# Fitting a minibinder to Campylobacter ATP synthase subunit delta

A phenylalanine on a short strand lies at the heart of this site on ATP synthase subunit delta from Campylobacter. Around it, strands and helices present a mostly hydrophobic surface, which a 67-residue minibinder meets with two helices and the loop between them. All structures and binding effects here are computed, and none has been tested at the bench.

Target sequence: MREIVAKKYVKALILALDADEFNRVSDEISKLAAAFGLDKFNYIIDSPIIDAKSKVEFLLTLVNDNKNEKLANFLMLLSHRGRLHLIPEIAREFEYQKALRDGKFKGLISGNIELSETQKSELEQKFSNKFDVNIEFQTVKNEFNGIKIEIDDLGVEVSFSIDRLKAQMSEYILKVI

Starting binder: SNDTPEERARKITAIEEGLGRLFVLFQAAEREILGIFPGSEALRALFAEGHRLFDQLNRKLAEARAQ

Predicted structure:
Amino acid sequence: MREIVAKKYVKALILALDADEFNRVSDEISKLAAAFGLDKFNYIIDSPIIDAKSKVEFLLTLVNDNKNEKLANFLMLLSHRGRLHLIPEIAREFEYQKALRDGKFKGLISGNIELSETQKSELEQKFSNKFDVNIEFQTVKNEFNGIKIEIDDLGVEVSFSIDRLKAQMSEYILKVI
Amino acid sequence: SNDTPEERARKITAIEEGLGRLFVLFQAAEREILGIFPGSEALRALFAEGHRLFDQLNRKLAEARAQ
């Protein structure tokens, strides 16, 4: 439900933007969406006693281009309709639309391994060819004893874990004894 | 455990059959991931650890069968 409504707002906004405006608005909306991780920020946005204009003025203090009239008008439309809480969903939809427009998707490789730049580039090329888009991977080294390859916008996940293998072995033995 | 020798042998065989099926899945994952990263020493080491685990369990089951 929230995603369907967010898509409608994004589609309407995109029709009003040229290519440069699209990139700038996308960046600013992503910055605003990050603030929704803070409880005090959500309290302000959800408050019934703060008027629509004041909420938008507050949001505009958080962006670099606070004179962007198309962004300000869009935020006012959301605020007037009581839908500022949809900004995280709007940001996600904007990123998806940007990926579709550019044919460029982001993936994540994570695990307790290091990949060379050559290995990362080979993976990008293989997946890009398979899906007929451009894929750019980010690597995250962590304590996960395995490897995980994700491209969320394409619904792709490939993974292996030693800890999961050990657990499956143990389950099998315990079923018999 | 107070299993008869026949009960023990049946349990060991059941475990071996389950590990065999798990090994097929493990090898499928190995082929898929190493096909993506053919030159990665780190991934080869990861799957080598998996192979070592299967070898260790198979040796323990063989020892248990001999007792």
């Amino acid at each position: 439900m929230r995603e369907i409504v967010a898509k409608k707002y994004v589609k309407a906004l995109i029709l009003a933007l040229d290519a440069d405006e699209f990139n700038r608005v996308s960046d600013e909306i992503s910055k605003l969406a990050a603030a929704f991780g803070l409880d005090k920020f959500n309290y302000i946005i959800d408050s019934p006693i703060i008027d629509a204009k004041s909420k938008v003025e507050f949001l505009l203090t958080l962006v670099n281009d606070n004179k962007n009239e198309k962004l300000a008008n869009f935020l006012m439309l959301l605020s007037h309709r009581g839908r500022l809480h949809l900004i995280p969903e709007i940001a996600r939809e904007f990123e998806y639309q940007k990926a579709l427009r550019d044919g460029k998707f982001k993936g994540l490789i994570s695990g307790n391994i290091e990949l060379s730049e050559t290995q990362k580039s080979e993976l990008e090329q293989k997946f890009s060819n398979k899906f007929d888009v451009n894929i750019e991977f980010q690597t995250v080294k962590n304590e996960f004893n395995g490897i995980k390859i994700e491209i969320d916008d394409l619904g792709v996940e490939v993974s292996f874990s030693i800890d999961r293998l050990k657990a499956q072995m143990s389950e099998y033995i315990l079923k018999v004894i | 455990s107070n299993d008869t020798p026949e009960e023990r042998a049946r349990k060991i065989t059941a475990i071996e059959e389950g590990l065999g099926r798990l090994f097929v899945l493990f090898q499928a994952a190995e082929r898929e991931i190493l096909g993506i990263f053919p030159g990665s020493e780190a991934l080869r080491a990861l799957f080598a650890e998996g192979h070592r685990l299967f070898d260790q369990l198979n040796r323990k089951l063989a020892e248990a069968r001999a007792q």

Each candidate makes one swap in the running best, initially the starting binder. Residues numbered above 100 belong to the target, and all others named here belong to the binder.

## Along the target's C-terminal helix

It would seem that Lys11Glu leaves predicted affinity for the target lower. Lys11, on the binder's first helix, rests against Val176, whereas the glutamate cannot be placed with confidence. Lysine's longer hydrocarbon stem may suit a valine neighbor better, and it stays.

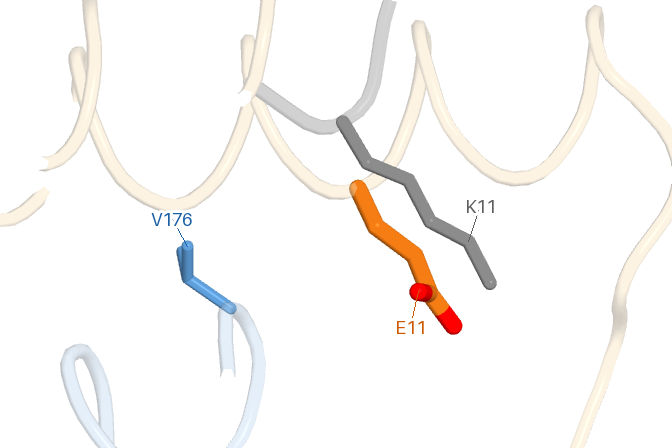
Lys11Glu beside target Val176, with the old side chain in gray, the new one in orange and the target in blue. In every panel, a dashed line is a polar contact in that particular model; a bond that most other predictions lack is treated as absent in the text.

With Ile15Ala in place, the binder is predicted to hold the target about as before. Ile15 touches Ile173 and Val176, while alanine meets Tyr172. New contacts from Lys60 to Ile177 and Leu61 to Ile173 may offset the lost bulk. The swap is not kept.

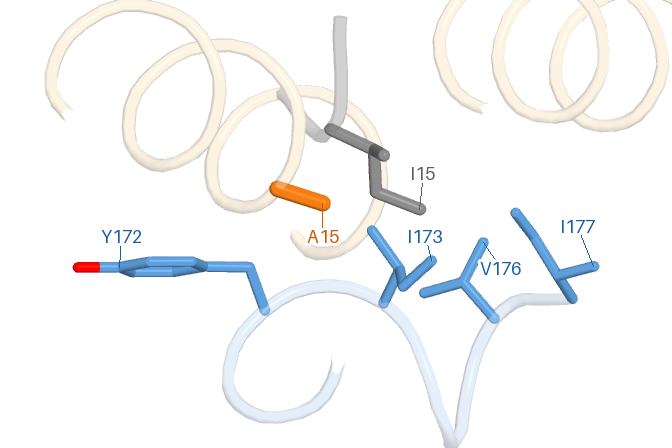
Ile15Ala with target Tyr172, Ile173, Val176 and Ile177.

What happens to modeled binding with Leu57Asp is that it stays roughly put. This second-helix position keeps Met169 and loses Ile173, while Leu22 picks up Tyr172. The charge is tolerated, perhaps because water can reach it, but the running best is unchanged.

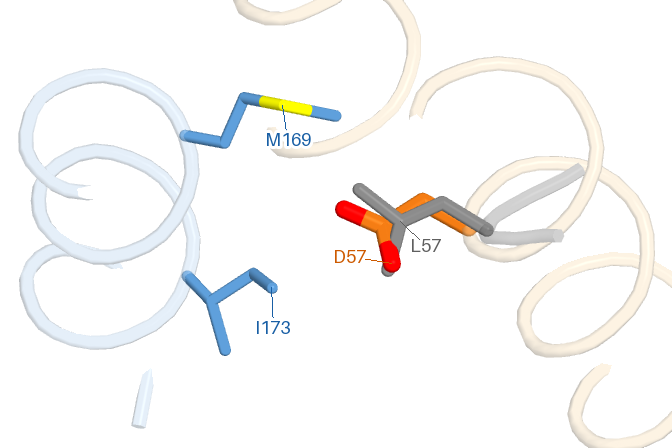
Leu57Asp with target Met169 and Ile173.

Leu53Met appears to leave predicted affinity about where it was. Leucine, on the second helix, touches Lys166 and Met169, and flexible methionine adds Ile162 and Leu165. Elsewhere, Phe37 loses Leu115. The wider reach brings no net benefit, so leucine remains.

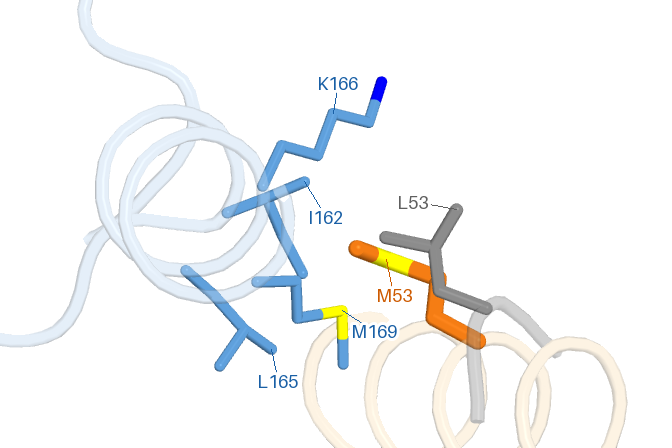
Leu53Met with target Ile162, Leu165, Lys166 and Met169.

## Over the strands and their flanking helices

Once Leu46Phe is made, the binder is expected to grip far more loosely. Leu46, on the second helix, nestles against Gly146, Phe160 and Ile162, but phenylalanine has no reliable placement. The space probably cannot take a rigid ring, and the swap is dropped.

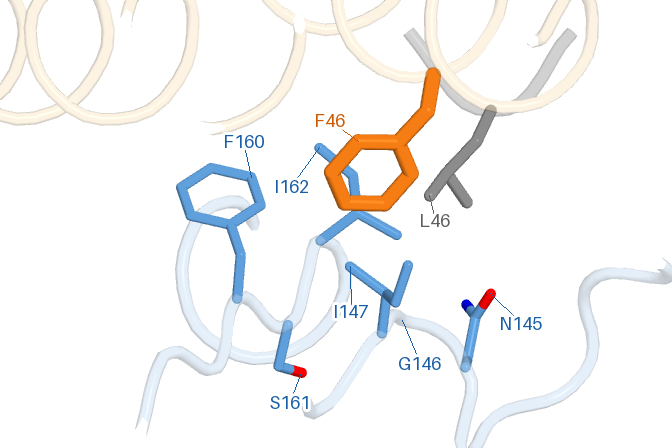
Leu46Phe amid target residues including Gly146, Phe160 and Ile162.

With Ile36Leu, predicted binding goes up sharply, and this candidate becomes the running best. Both side chains touch Leu123 and Phe127 from the end of the first helix, and Leu22 gains Tyr172. Leucine branches farther from the backbone and generally suits helices better, which may help, though the contacts alone do not explain so large a gain.

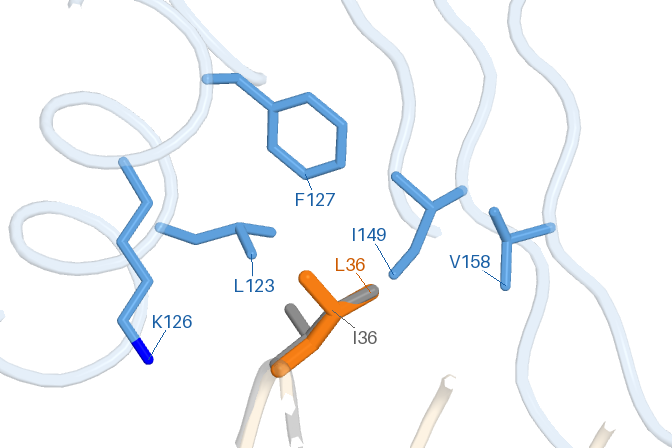
Ile36Leu with target Leu123, Lys126, Phe127, Ile149 and Val158.

It would seem that Gly18Ala lowers computed affinity. Glycine, in the first helix, only grazes Tyr172. Alanine makes fuller contact, but Leu22 loses Met169, suggesting that the added methyl disturbs neighboring packing. Glycine stays.

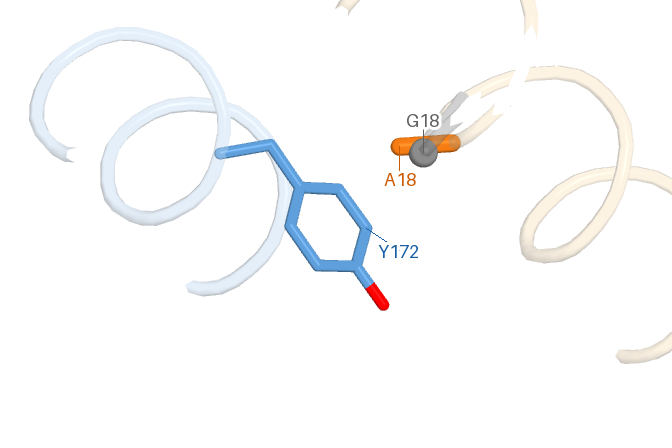
Gly18Ala beside target Tyr172.

Carrying Ala29Leu, the binder is predicted to attach more loosely. Alanine, farther along the first helix, just brushes Ser159. Leucine reaches the central Phe160, while Ile33 loses Ser159. The extra bulk may crowd the helix against the strand, so alanine is retained.

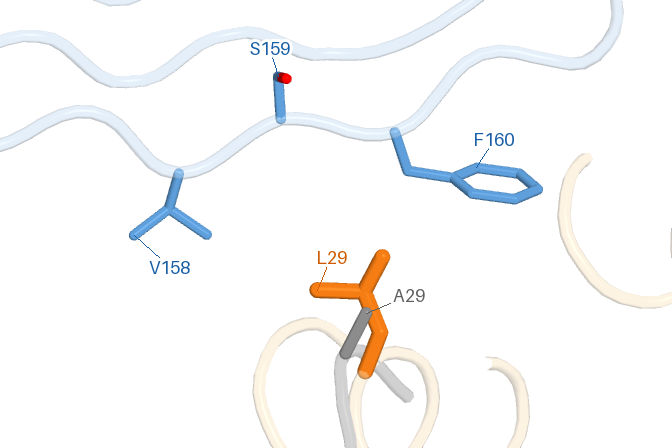
Ala29Leu with target Val158, Ser159 and Phe160.

When Ile15Ala is tried alongside Leu36, modeled binding stays about level. Alanine again trades Ile173 and Val176 for Tyr172. Ile12 takes over Val176 from Lys11, Leu61 gains Ile173, and Leu22 loses Tyr172. Neighbors seem able to cover for the isoleucine, which nevertheless remains.

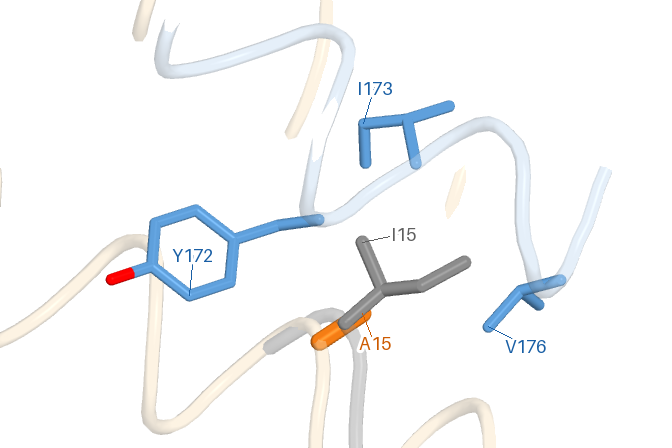
Ile15Ala with target Tyr172, Ile173 and Val176.

## Around the binder's loop

Leu43Phe appears to leave predicted affinity far lower. Early in the second helix, either residue touches Ile113 and Ile147, but with phenylalanine Ile33 loses Ser159. The ring may push nearby packing out of place, although that small contact change hardly accounts for the size of the drop. Leucine stays.

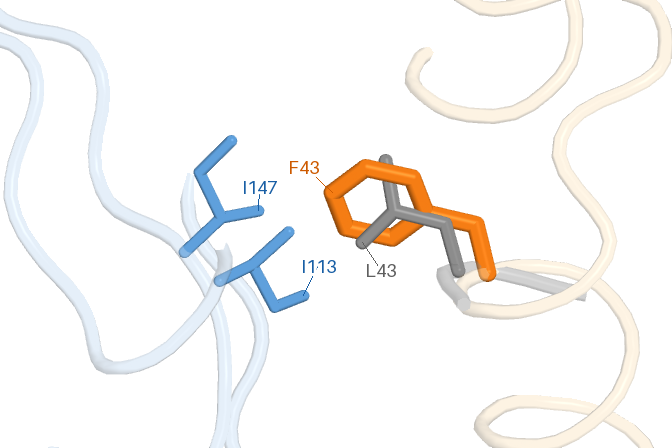
Leu43Phe with target Ile113 and Ile147.

With Phe37Lys in place, the binder is expected to hold on far more weakly. The loop's phenylalanine lies against Leu115, Leu123, Ile147 and Ile149, while lysine's position is uncertain. Such a greasy patch probably offers a charged group nothing to replace the water it would shed. The swap is discarded.

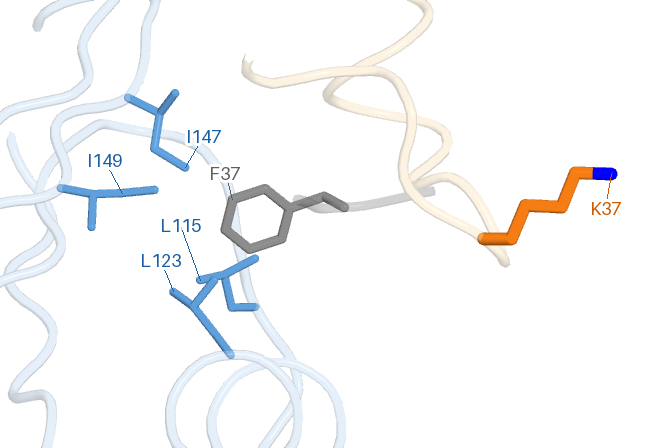
Phe37Lys, overlaid on the earlier design's pose, with target Leu115, Leu123, Ile147 and Ile149.

What happens to computed binding with Ile33Leu is that it goes down. Ile33, late in the first helix, spans Ile147, Val158, Ser159 and Phe160. Leucine keeps only Ile147 and Val158, and Leu43 loses Ile147. Isoleucine's branching seems to fit these strands better, so it stays, even though the same exchange helps at position 36.

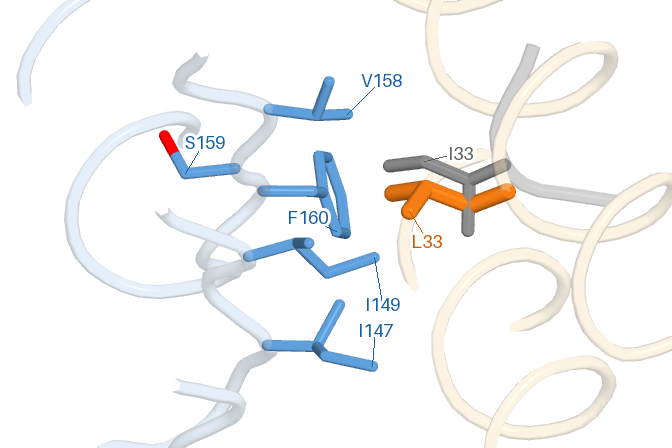
Ile33Leu with target Ile147, Ile149, Val158, Ser159 and Phe160.

It would seem that Phe37Leu leaves predicted affinity higher, making this the running best. Leucine keeps Leu115 and Leu123 but exchanges Ile147 and Ile149 for Gln119 and Glu122, while Leu22 loses Tyr172. A smaller side chain that is still hydrophobic may settle more comfortably against the target helix bearing Leu123.

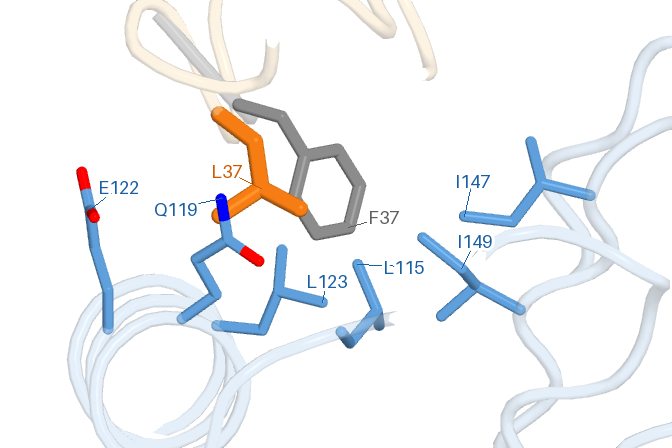
Phe37Leu with target Leu115, Gln119, Glu122, Leu123, Ile147 and Ile149.

## At the edges of the interface

Once Leu57Asp joins Leu36 and Leu37, the binder is predicted to bind much as before. Aspartate only skims Met169 and Ile173, where leucine sits against both, suggesting that this packing contributes little. The swap is not carried forward.

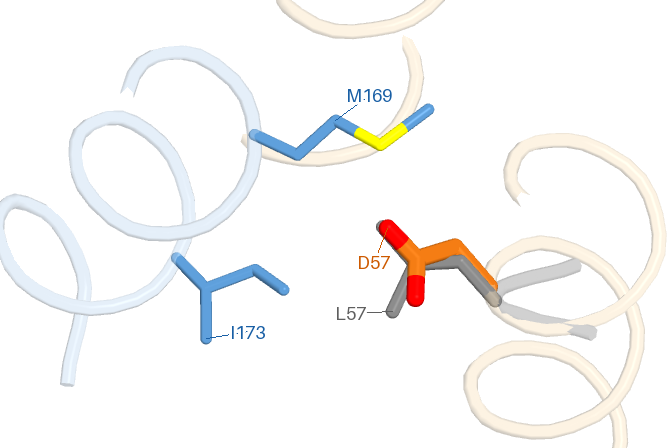
Leu57Asp beside target Met169 and Ile173.

With Ile15Ala on this running best, modeled binding holds about steady. Alanine again meets Tyr172 in place of Ile173 and Val176, and Leu61 gains Ile173. Contacts from Lys11 to Val176, Leu37 to Glu122 and Leu46 to Gly146 disappear without evident cost. Isoleucine is kept.

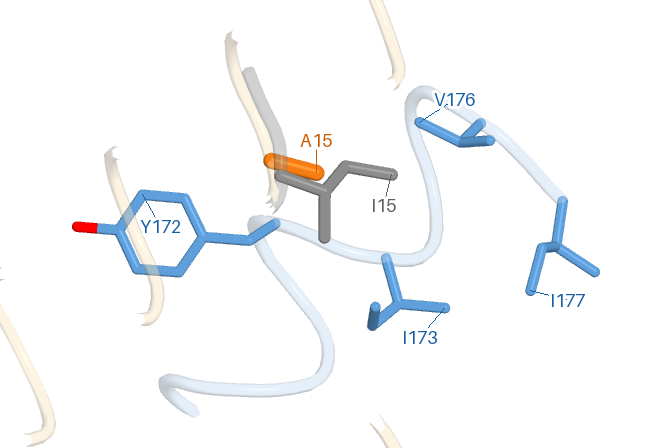
Ile15Ala near target Tyr172, Ile173, Val176 and Ile177.

Leu57Ile appears to leave computed affinity roughly where it was. Isoleucine holds Ile173 and lets go of Met169, which fits the picture of a permissive position. The running best keeps leucine.

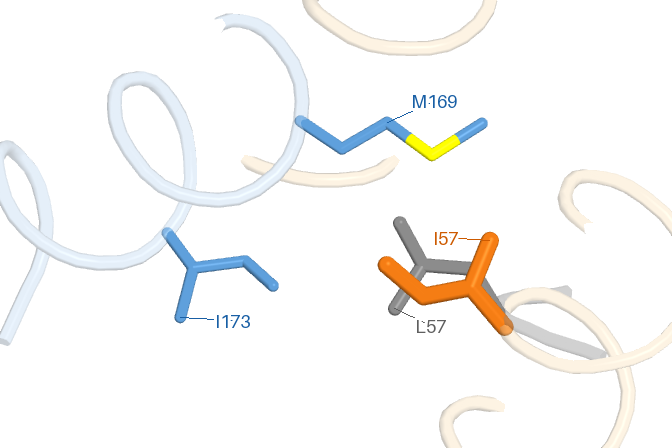
Leu57Ile with target Met169 and Ile173.

Given Lys11Arg, the binder is expected to bind about as well as before, and lysine stays. Arginine gives up Val176 and finds no lasting partner, so that contact alone is unlikely to explain the earlier glutamate penalty. Charge may matter more, since lysine and arginine are both positive, though no salt bridge supports the idea.

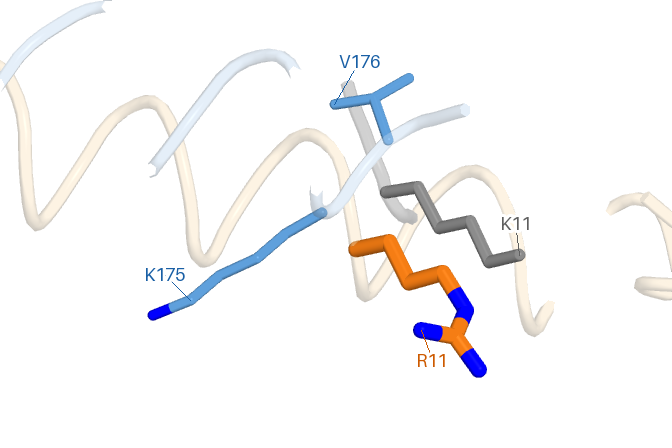
Lys11Arg with target Lys175 and Val176.

What happens to predicted binding with Leu36Met is that it stays about put. Methionine preserves the contacts with Leu123 and Phe127 and the backbone hydrogen bond to Lys126, while Leu22 regains Tyr172. Like leucine, it has no branch next to the backbone, which may be what this position prefers. Leucine remains.

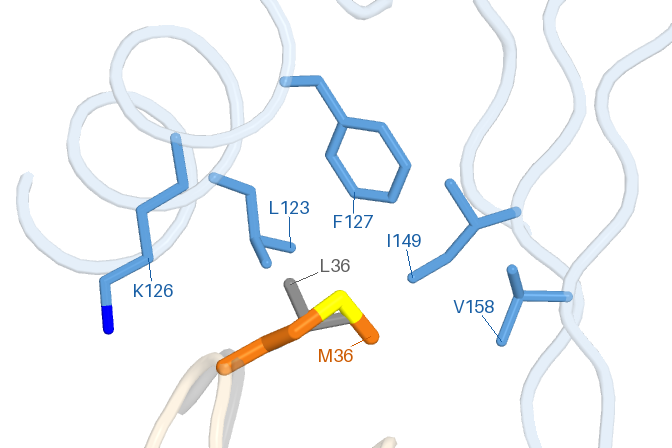
Leu36Met with target Leu123, Lys126, Phe127, Ile149 and Val158.

## The whole interface

The best design overall is Ile36Leu/Phe37Leu, with a confidently modeled interface and far better predicted binding than the start.

Its sequence: SNDTPEERARKITAIEEGLGRLFVLFQAAEREILGLLPGSEALRALFAEGHRLFDQLNRKLAEARAQ

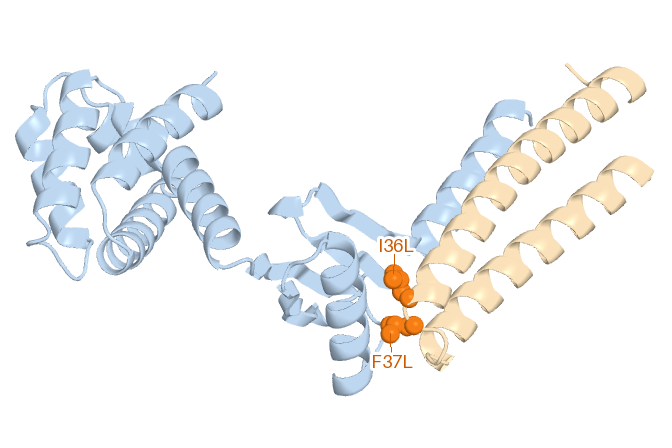
The final complex, with the target in pale blue, the binder in pale orange and the side chains that differ from the start as orange spheres.

The predictions favor closely fitted aliphatic side chains in and around the binder's loop. That means isoleucine at 33 across the strands, leucine or methionine at 36 against Leu123 and Phe127, and leucine at 37 against Leu115 and Leu123. Leucine is also favored at 43, beside Ile113 and Ile147, and at 46, beside Phe160. Leu19, Leu22, Phe26, Phe47 and Phe54 extend the hydrophobic face over Phe160, Leu165 and Met169, although no swap tests them.

Positions 15, 53 and 57 tolerate the alternatives tried, and position 11 accepts either lysine or arginine. The predictions favor keeping 18 and 29 small, and avoiding phenylalanine at 43 or 46, lysine at 37 and glutamate at 11.